# Side-chain swaps in a nanobody against a BlaI/MecI/CopY family regulator

The site on this BlaI/MecI/CopY family transcriptional regulator from Eubacteriales poses a mixed chemical problem. A binder must cover helices bearing polar and small aliphatic side chains, together with strands where aromatic rings lie among charged groups. All structures and binding changes described here are computed, not measured.

Target sequence: MLKKTITPIEKKVMMSIWCTDHPMALAELVQTVNNRYGTDWKPQTISTYLAKLVVKKYLRFERAGRVFLYYPEVTQEEFTIHELKDFFEYYDTFNGEDFLNALQESGKLTPEDLAEIKQFLDSSEK

Starting nanobody: QVQLQESGGGLVQPGGSLRLSCAASGTDIEFNLMGWYRQAPGKERELVASIIGEEGIIYAESVEGRFTISRDNVKNTLYLQMNSLKPEDTAMYYCRDEVYESWGQGTQVTVSS

Modelled complex:
């Protein structure tokens, strides 16, 4: 099943939801997104992106007492895997050394992460 | 400012139908979470239905299958189609914009034989 593409702003909203350990209502979502990204988006703006994400099946909402809470329907892991597959689909030529160098330069890899990547790649040769 | 104006209420016999309208100004309802609430005499205001986007719809159990929430984005108007009305549906019905926490003035629906 193909996931619908989300925009960079919609991704920021989803990242804020995935990185929070509880479902959020609109007021908290606005504050969380603005704090995370240093923005001053208004509730109507965030509501617009929430509605689009519900239509795209990334979110659902439920009534909880007197508020409406938003829950992810796509996990961060599922989204990340899909993004990586799309990235590799468009490569005509793949240079593993260049890829690993870019990952290291990103500053996001620990030595343990790098070792796990190497182990995975070695096992996939078969 | 957000203003919500309900209309379409009235007196109807059991089994009848009514269509409520909520004209909105000062807000663009297309992407807001919008809702219909009702308040019967001596009771608290309760959610009847809510809508966000095209597919994000919730109904109270007591009205599911009988009521349909919808909106017209060109007219910026929220609707509640009420079919198979029962005396227990008698209440003042209110439109709410959940983003701005704004209420309309209400429209009375009375179902009696």
């Amino acid at each position: 099943m193909l996931k619908k593409t989300i925009t960079p702003i919609e991704k920021k909203v989803m990242m804020s939801i995935w990185c929070t350990d509880h479902p959020m209502a609109l007021a908290e979502l606005v504050q969380t997104v603005n704090n995370r990204y240093g923005t001053d988006w208004k509730p109507q703006t965030i509501s617009t992106y929430l509605a689009k994400l519900v239509v795209k099946k990334y979110l659902r909402f439920e009534r909880a007492g007197r508020v409406f809470l938003y829950y992810p329907e796509v996990t961060q892991e599922e989204f990340t895997i899909h993004e990586l597959k799309d990235f590799f689909e468009y490569y005509d030529t793949f240079n593993g050394e260049d890829f690993l160098n870019a990952l290291q330069e990103s500053g996001k890899l620990t030595p343990e992460d790098l070792a796990e990547i190497k182990q995975f790649l070695d096992s996939s040769e078969k | 400012q957000v203003q919500l104006q309900e209309s379409g209420g009235g007196l109807v016999q059991p089994g009848g139908s009514l269509r409520l309208s909520c004209a909105a100004s000062g807000t663009d309802i297309e992407f807001n979470l919008m809702g219909w609430y009702r308040q019967a005499p001596g009771k608290e205001r309760e959610l009847v239905a809510s809508i966000i986007g095209e597919e994000g719809i919730i109904y109270a159990e007591s009205v599911e299958g009988r009521f349909t929430i919808s909106r017209d984005n060109v007219k910026n108007t929220l609707y509640l189609q009420m079919n198979s009305l029962k005396p227990e549906d008698t209440a003042m019905y209110y439109c709410r914009d959940e983003v701005y926490e704004s209420w309309g003035q209400g429209t009375q629906v009375t179902v009696s034989s």

Numbering is sequential along each chain, not by an antibody scheme. Every swap is made in the nanobody, on the best design so far, called the parent sequence. CDR1, CDR2 and CDR3 are its recognition loops.

## Aspartate in place of Ser50

This swap is predicted to diminish binding. Ser50 in CDR2 rests against target Phe68, whereas the variant has no reliable modelled pose. Burying a carboxylate beside an aromatic ring probably costs hydration without supplying a polar partner.

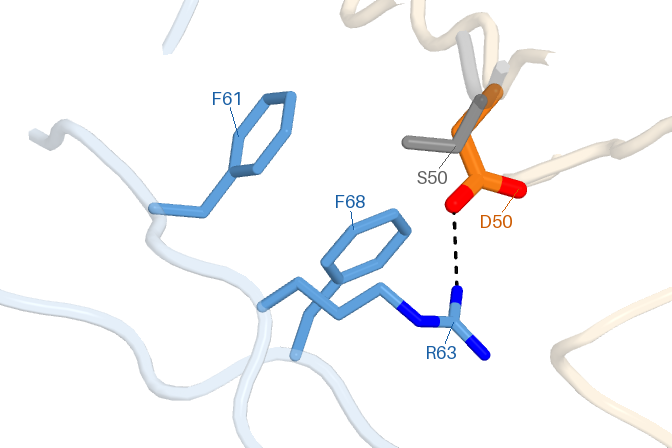
Aspartate in place of Ser50 near target Phe61, Arg63 and Phe68, with the old side chain gray, the new one orange and target residues blue. In every panel, a dashed line is a polar contact in that particular model; the text follows the consensus of the predictions, so the two can differ.

## Isoleucine in place of Ser50

Isoleucine is also predicted to diminish binding, and its placement is uncertain. Since both a charged and a nonpolar replacement fare poorly, the space beside target Phe68 may suit only a small residue.

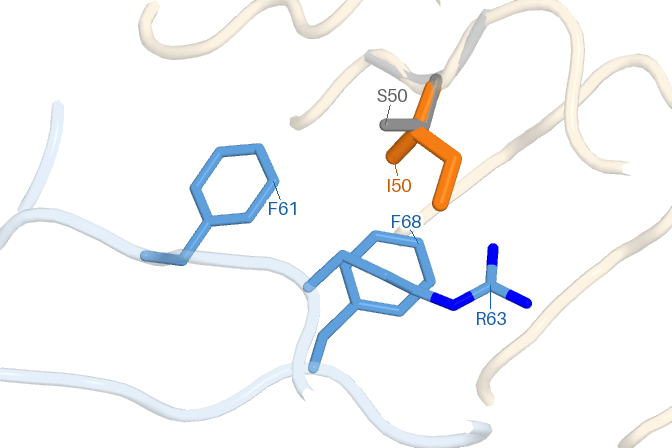
Isoleucine in place of Ser50, overlaid on the parent pose near target Phe61, Arg63 and Phe68.

## Phenylalanine in place of Leu33

Predicted binding diminishes. Leu33 in CDR1 lies against target Phe61 and Phe68. Another ring could in principle stack there, but no dependable pose emerges, suggesting that the smaller, more flexible leucine fits better.

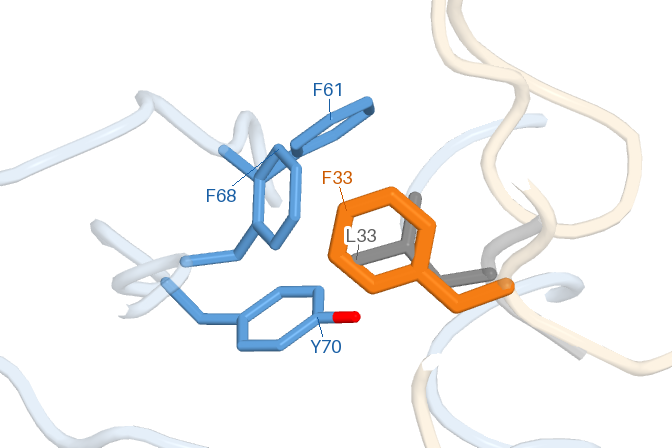
Phenylalanine in place of Leu33, overlaid on the parent pose near target Phe61, Phe68 and Tyr70.

## Aspartate in place of Gly53

The swap is expected to diminish binding. Gly53 in CDR2 grazes target Ala51 and Val55. The variant cannot be placed reliably, perhaps because it brings bulk and charge to a nonpolar helix face.

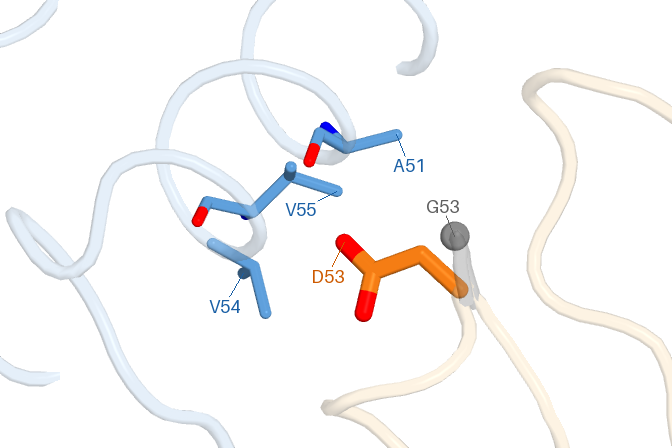
Aspartate in place of Gly53, overlaid on the parent pose near target Ala51, Val54 and Val55.

## Serine in place of Phe31 and leucine in place of Gly56

Together these are predicted to diminish binding. Phe31 in CDR1 covers target Thr48, Ala51 and Lys52 and makes a backbone hydrogen bond to target Ser47. Gly56 in CDR2 skims target Val54 and Phe61. The new pose is uncertain, and either lost ring packing or added bulk could be responsible.

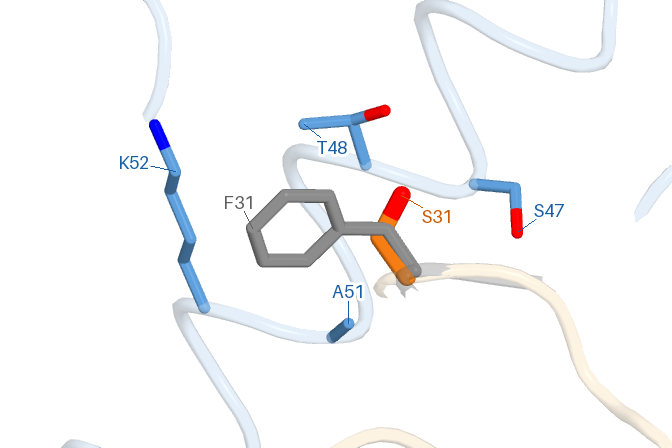
Serine in place of Phe31, overlaid on the parent pose near target Ser47, Thr48, Ala51 and Lys52.

## Leucine in place of Gly53 and isoleucine in place of Glu98

Computed binding diminishes with this pair. Gly53 sits near target Ala51 and Val55, and Glu98 in CDR3 leans on target Phe68. Hydrophobic replacements seem compatible with these neighbours, yet no convincing pose results, so shape may be the obstacle at either position.

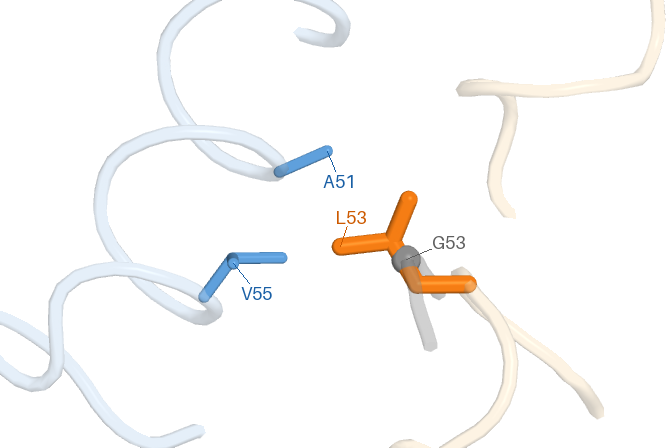
Leucine in place of Gly53, with target Ala51 and Val55.

## Isoleucine in place of Phe31 and alanine in place of Gly56

This combination is predicted to diminish binding, and its contacts are unresolved. Isoleucine may not reproduce the flat surface that Phe31 lays across the target helix, or even a methyl group at position 56 may disturb CDR2.

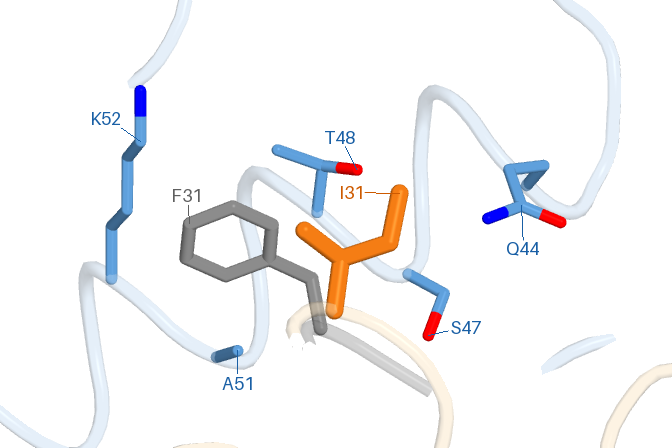
Isoleucine in place of Phe31, overlaid on the parent pose near target Ser47, Thr48, Ala51 and Lys52.

## Leucine in place of Ile52 and lysine in place of Glu55

This combination is predicted to boost binding, and both CDR2 swaps enter the parent sequence. Leu52 meets the same target residues as isoleucine: Ala51, Phe61 and Tyr70. Lys55 gives up the glutamate's salt bridge to target Lys57 and finds no lasting partner. Leucine, which branches farther from the backbone, may fit the hydrophobic patch better, but neither swap can be credited alone.

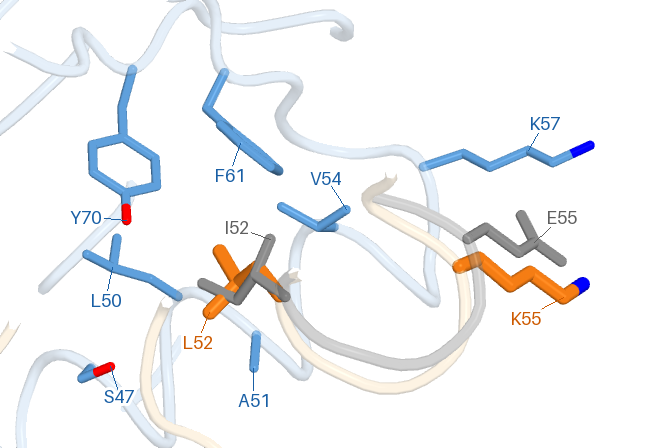
Leucine in place of Ile52 and lysine in place of Glu55, with target Ala51, Lys57, Phe61 and Tyr70.

## Proline in place of Ile58

Predicted binding is essentially unchanged, and the parent sequence stands. Ile58 in CDR2 lies along target Phe61, Glu62 and Phe68. Proline loses these contacts, but the nanobody's Ile57 now settles against target Phe61, which may compensate.

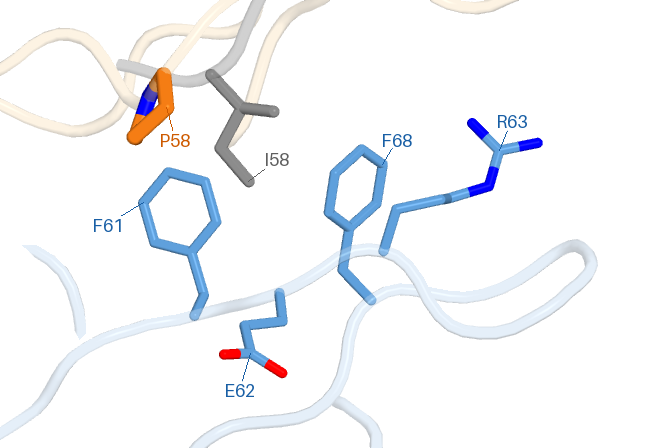
Proline in place of Ile58, with target Phe61, Glu62 and Phe68.

## Histidine in place of Gly56 and proline in place of Val99

These swaps are predicted to diminish binding sharply. Val99 in CDR3 contacts target Leu26 and Pro43, while Gly56 brushes target Val54 and Phe61. The variant lacks a trustworthy pose. Removing a glycine and introducing a proline both restrict the backbone, so either loop could be distorted.

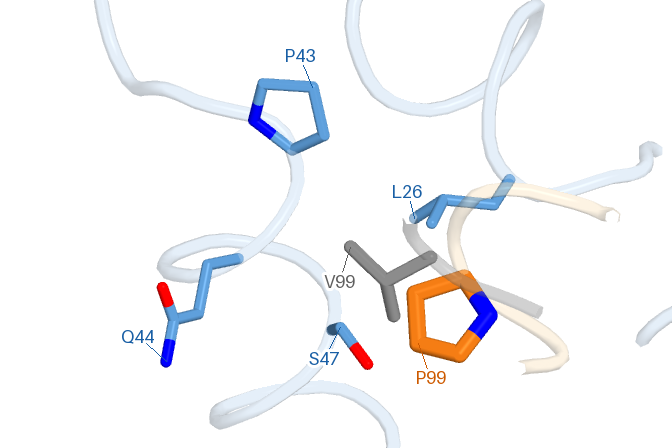
Proline in place of Val99, with target Leu26, Pro43 and Gln44.

## Tyrosine in place of Gly53 and methionine in place of Glu98

Modelled binding is greatly diminished. In the parent sequence, Gly53 just reaches target Ala51 and Glu98 meets target Phe68, but the variant's arrangement is uncertain. Tyrosine may crowd the helix, although a cost from methionine cannot be excluded.

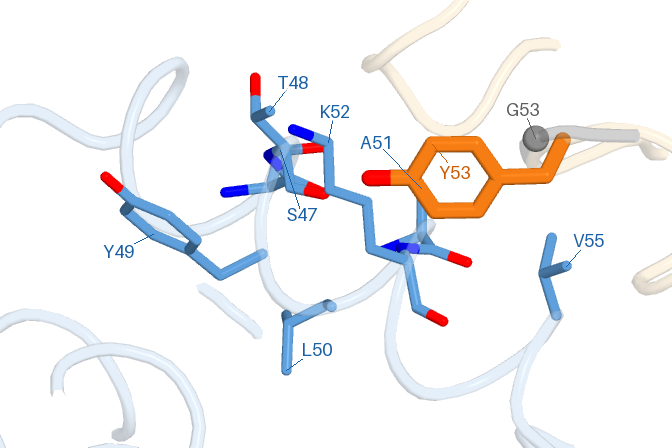
Tyrosine in place of Gly53, overlaid on the parent pose near target Thr48, Ala51, Lys52 and Val55.

## Threonine in place of Tyr100

The swap leaves predicted binding about level and is not retained. Tyr100 in CDR3 lies against target Gln44 and hydrogen-bonds to it, whereas threonine makes no persistent contact. That interaction apparently adds little, perhaps because water can satisfy the same polar groups.

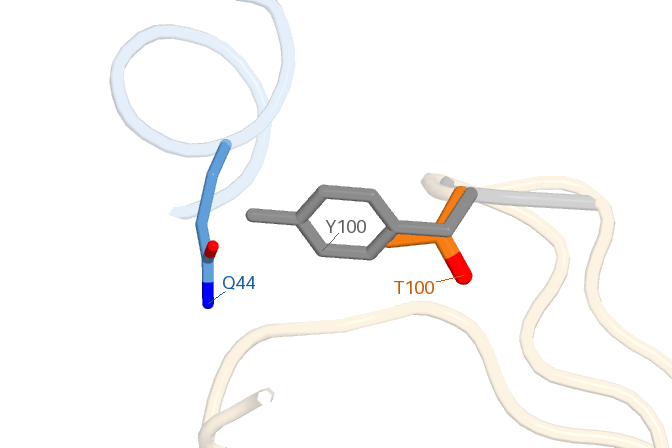
Threonine in place of Tyr100, with target Gln44.

## Arginine in place of Phe31

Arginine is predicted to diminish binding. It keeps the backbone hydrogen bond to target Ser47, reaches target Gln44 and hydrogen-bonds to target Thr48. However, the ring's packing across target Thr48, Ala51 and Lys52 disappears, and the new contacts seem not to repay that loss.

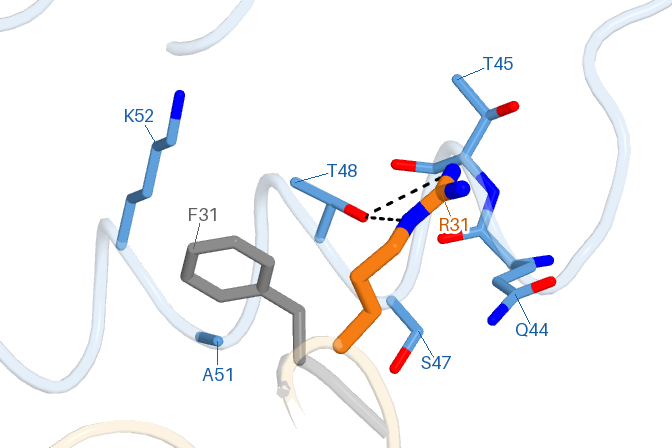
Arginine in place of Phe31, with target Gln44, Ser47, Thr48, Ala51 and Lys52.

## Valine in place of Leu52

Binding is expected to diminish. Leu52 spans target Ala51, Phe61 and Tyr70, while the valine variant has no well-defined pose. Shorter than both leucine and isoleucine, valine probably leaves this patch underfilled.

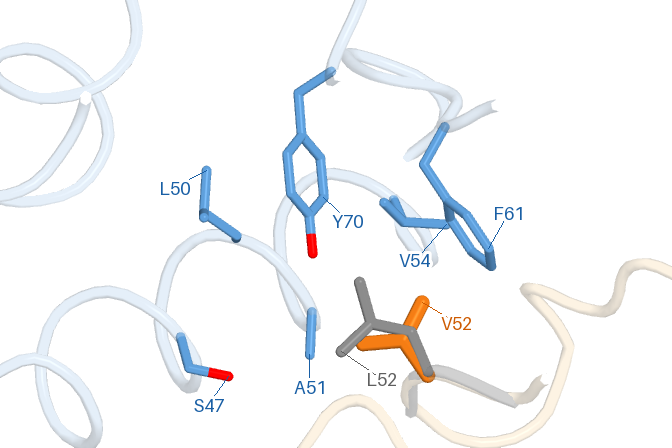
Valine in place of Leu52, with target Ala51, Phe61 and Tyr70.

## Phenylalanine in place of Ile57

A boost in binding is predicted, and Phe57 joins the parent sequence. Both the old and new CDR2 residues make only glancing contact with target Phe61, so the contacts do not explain the gain.

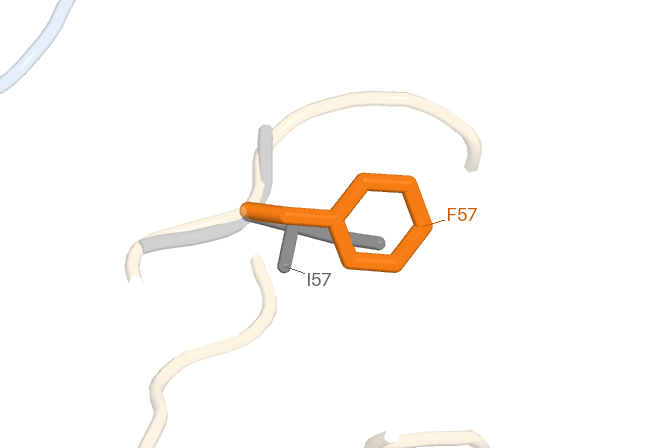
Phenylalanine in place of Ile57, with no target residue close enough to be drawn.

## Leucine in place of Ile58

Leucine is predicted to boost binding and is carried forward. It touches target Phe61, Glu62 and Phe68, just as isoleucine does. With size and partners unchanged, the shifted branch point may allow a closer fit against the strands.

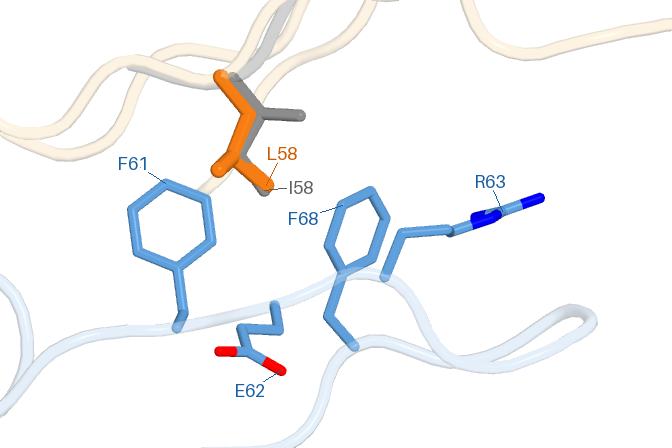
Leucine in place of Ile58, with target Phe61, Glu62 and Phe68.

## Threonine in place of Gly53

This variant shows diminished predicted binding. Threonine presses against target Ala51 and Val55, where glycine only grazes the alanine. More contact is thus not necessarily favorable: as with the other replacements here, a side chain may hinder close approach or strain the loop.

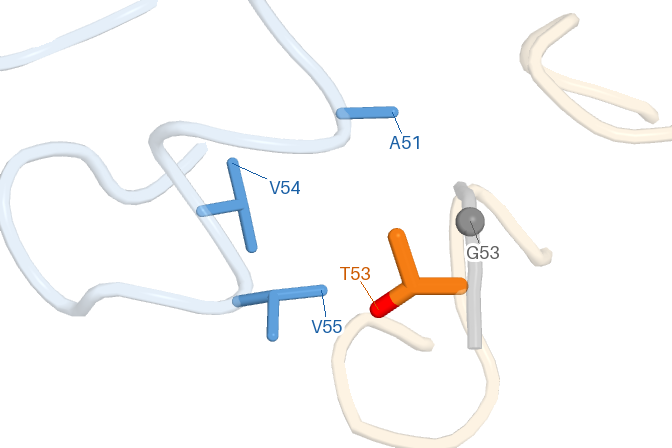
Threonine in place of Gly53, with target Ala51, Val54 and Val55.

## Threonine in place of Asp28

The swap is predicted to boost binding, and the parent sequence takes Thr28. This CDR1 position makes a backbone hydrogen bond to target Gln44 before and after. Removing a charge near the interface might ease desolvation, but the contacts themselves offer no explanation.

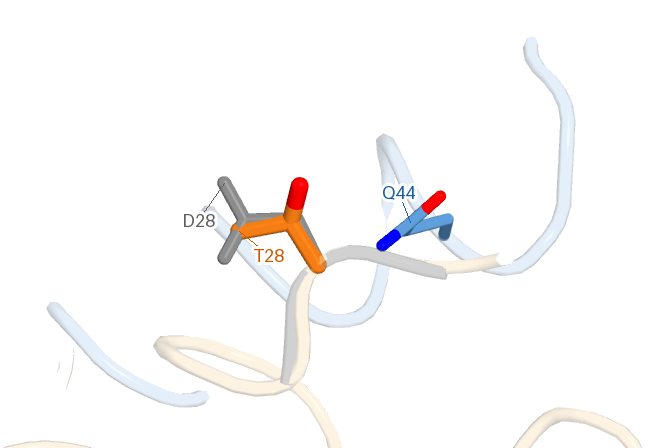
Threonine in place of Asp28, with target Gln44.

## Alanine in place of Gly56 and arginine in place of Leu58

The pair is predicted to diminish binding severely. Gly56 skirts target Val54 and Phe61, and Leu58 covers target Phe61, Glu62 and Phe68. The variant cannot be positioned with confidence. A charge among the aromatic rings may be costly, but every variant that replaces Gly56 also fares poorly, so the cause remains open.

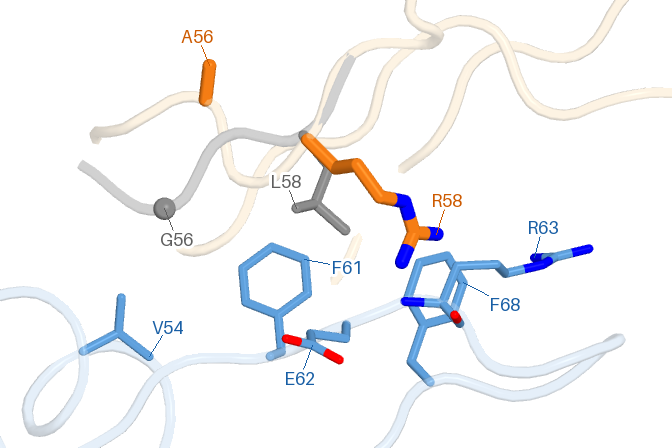
Arginine in place of Leu58 and alanine in place of Gly56, overlaid on the parent pose near target Val54, Phe61, Glu62 and Phe68.

## The resulting design and the target's preferences

The best design carries Thr28, Leu52, Lys55, Phe57 and Leu58, which together are predicted to boost binding greatly over the start. Its modelled interface is moderately confident.

Final sequence: QVQLQESGGGLVQPGGSLRLSCAASGTTIEFNLMGWYRQAPGKERELVASILGEKGFLYAESVEGRFTISRDNVKNTLYLQMNSLKPEDTAMYYCRDEVYESWGQGTQVTVSS

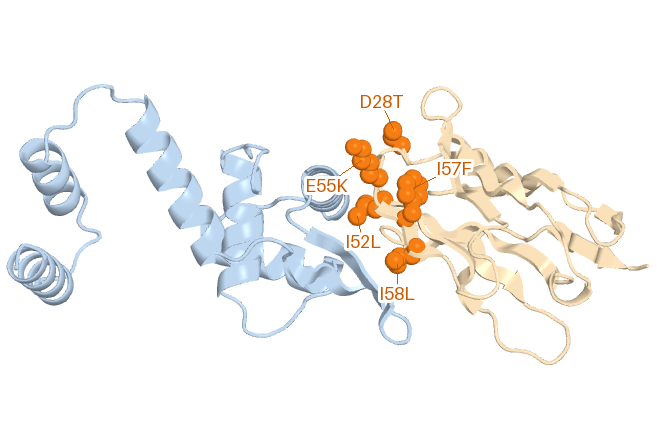
The final complex, with the target pale blue, the nanobody pale orange and side chains that differ from the start as orange spheres.

In the model, nanobody Leu33, Ser50, Leu52, Leu58 and Glu98 cover the target's aromatic patch of Phe61, Phe68 and Tyr70, while framework Tyr37 and Leu47 meet target Arg63. Nanobody Thr27, Thr28, Asn32 and Tyr100 hydrogen-bond to target Gln44, with the nanobody's Val99 packed alongside, although Tyr100 appears replaceable.

The predictions favor well-fitted nonpolar side chains on the nanobody: phenylalanine at 31 against the helix, and leucine at 33, 52 and 58 against the rings. They also favor a small serine at 50, glycine at 53 and, for unclear reasons, threonine at 28 and phenylalanine at 57. Support for Lys55, Gly56, Glu98 and Val99 comes only from paired swaps. The predictions argue against adding bulk or charge at 50 or 53, enlarging 33, shortening 52, or trading the ring at 31 for polar contacts.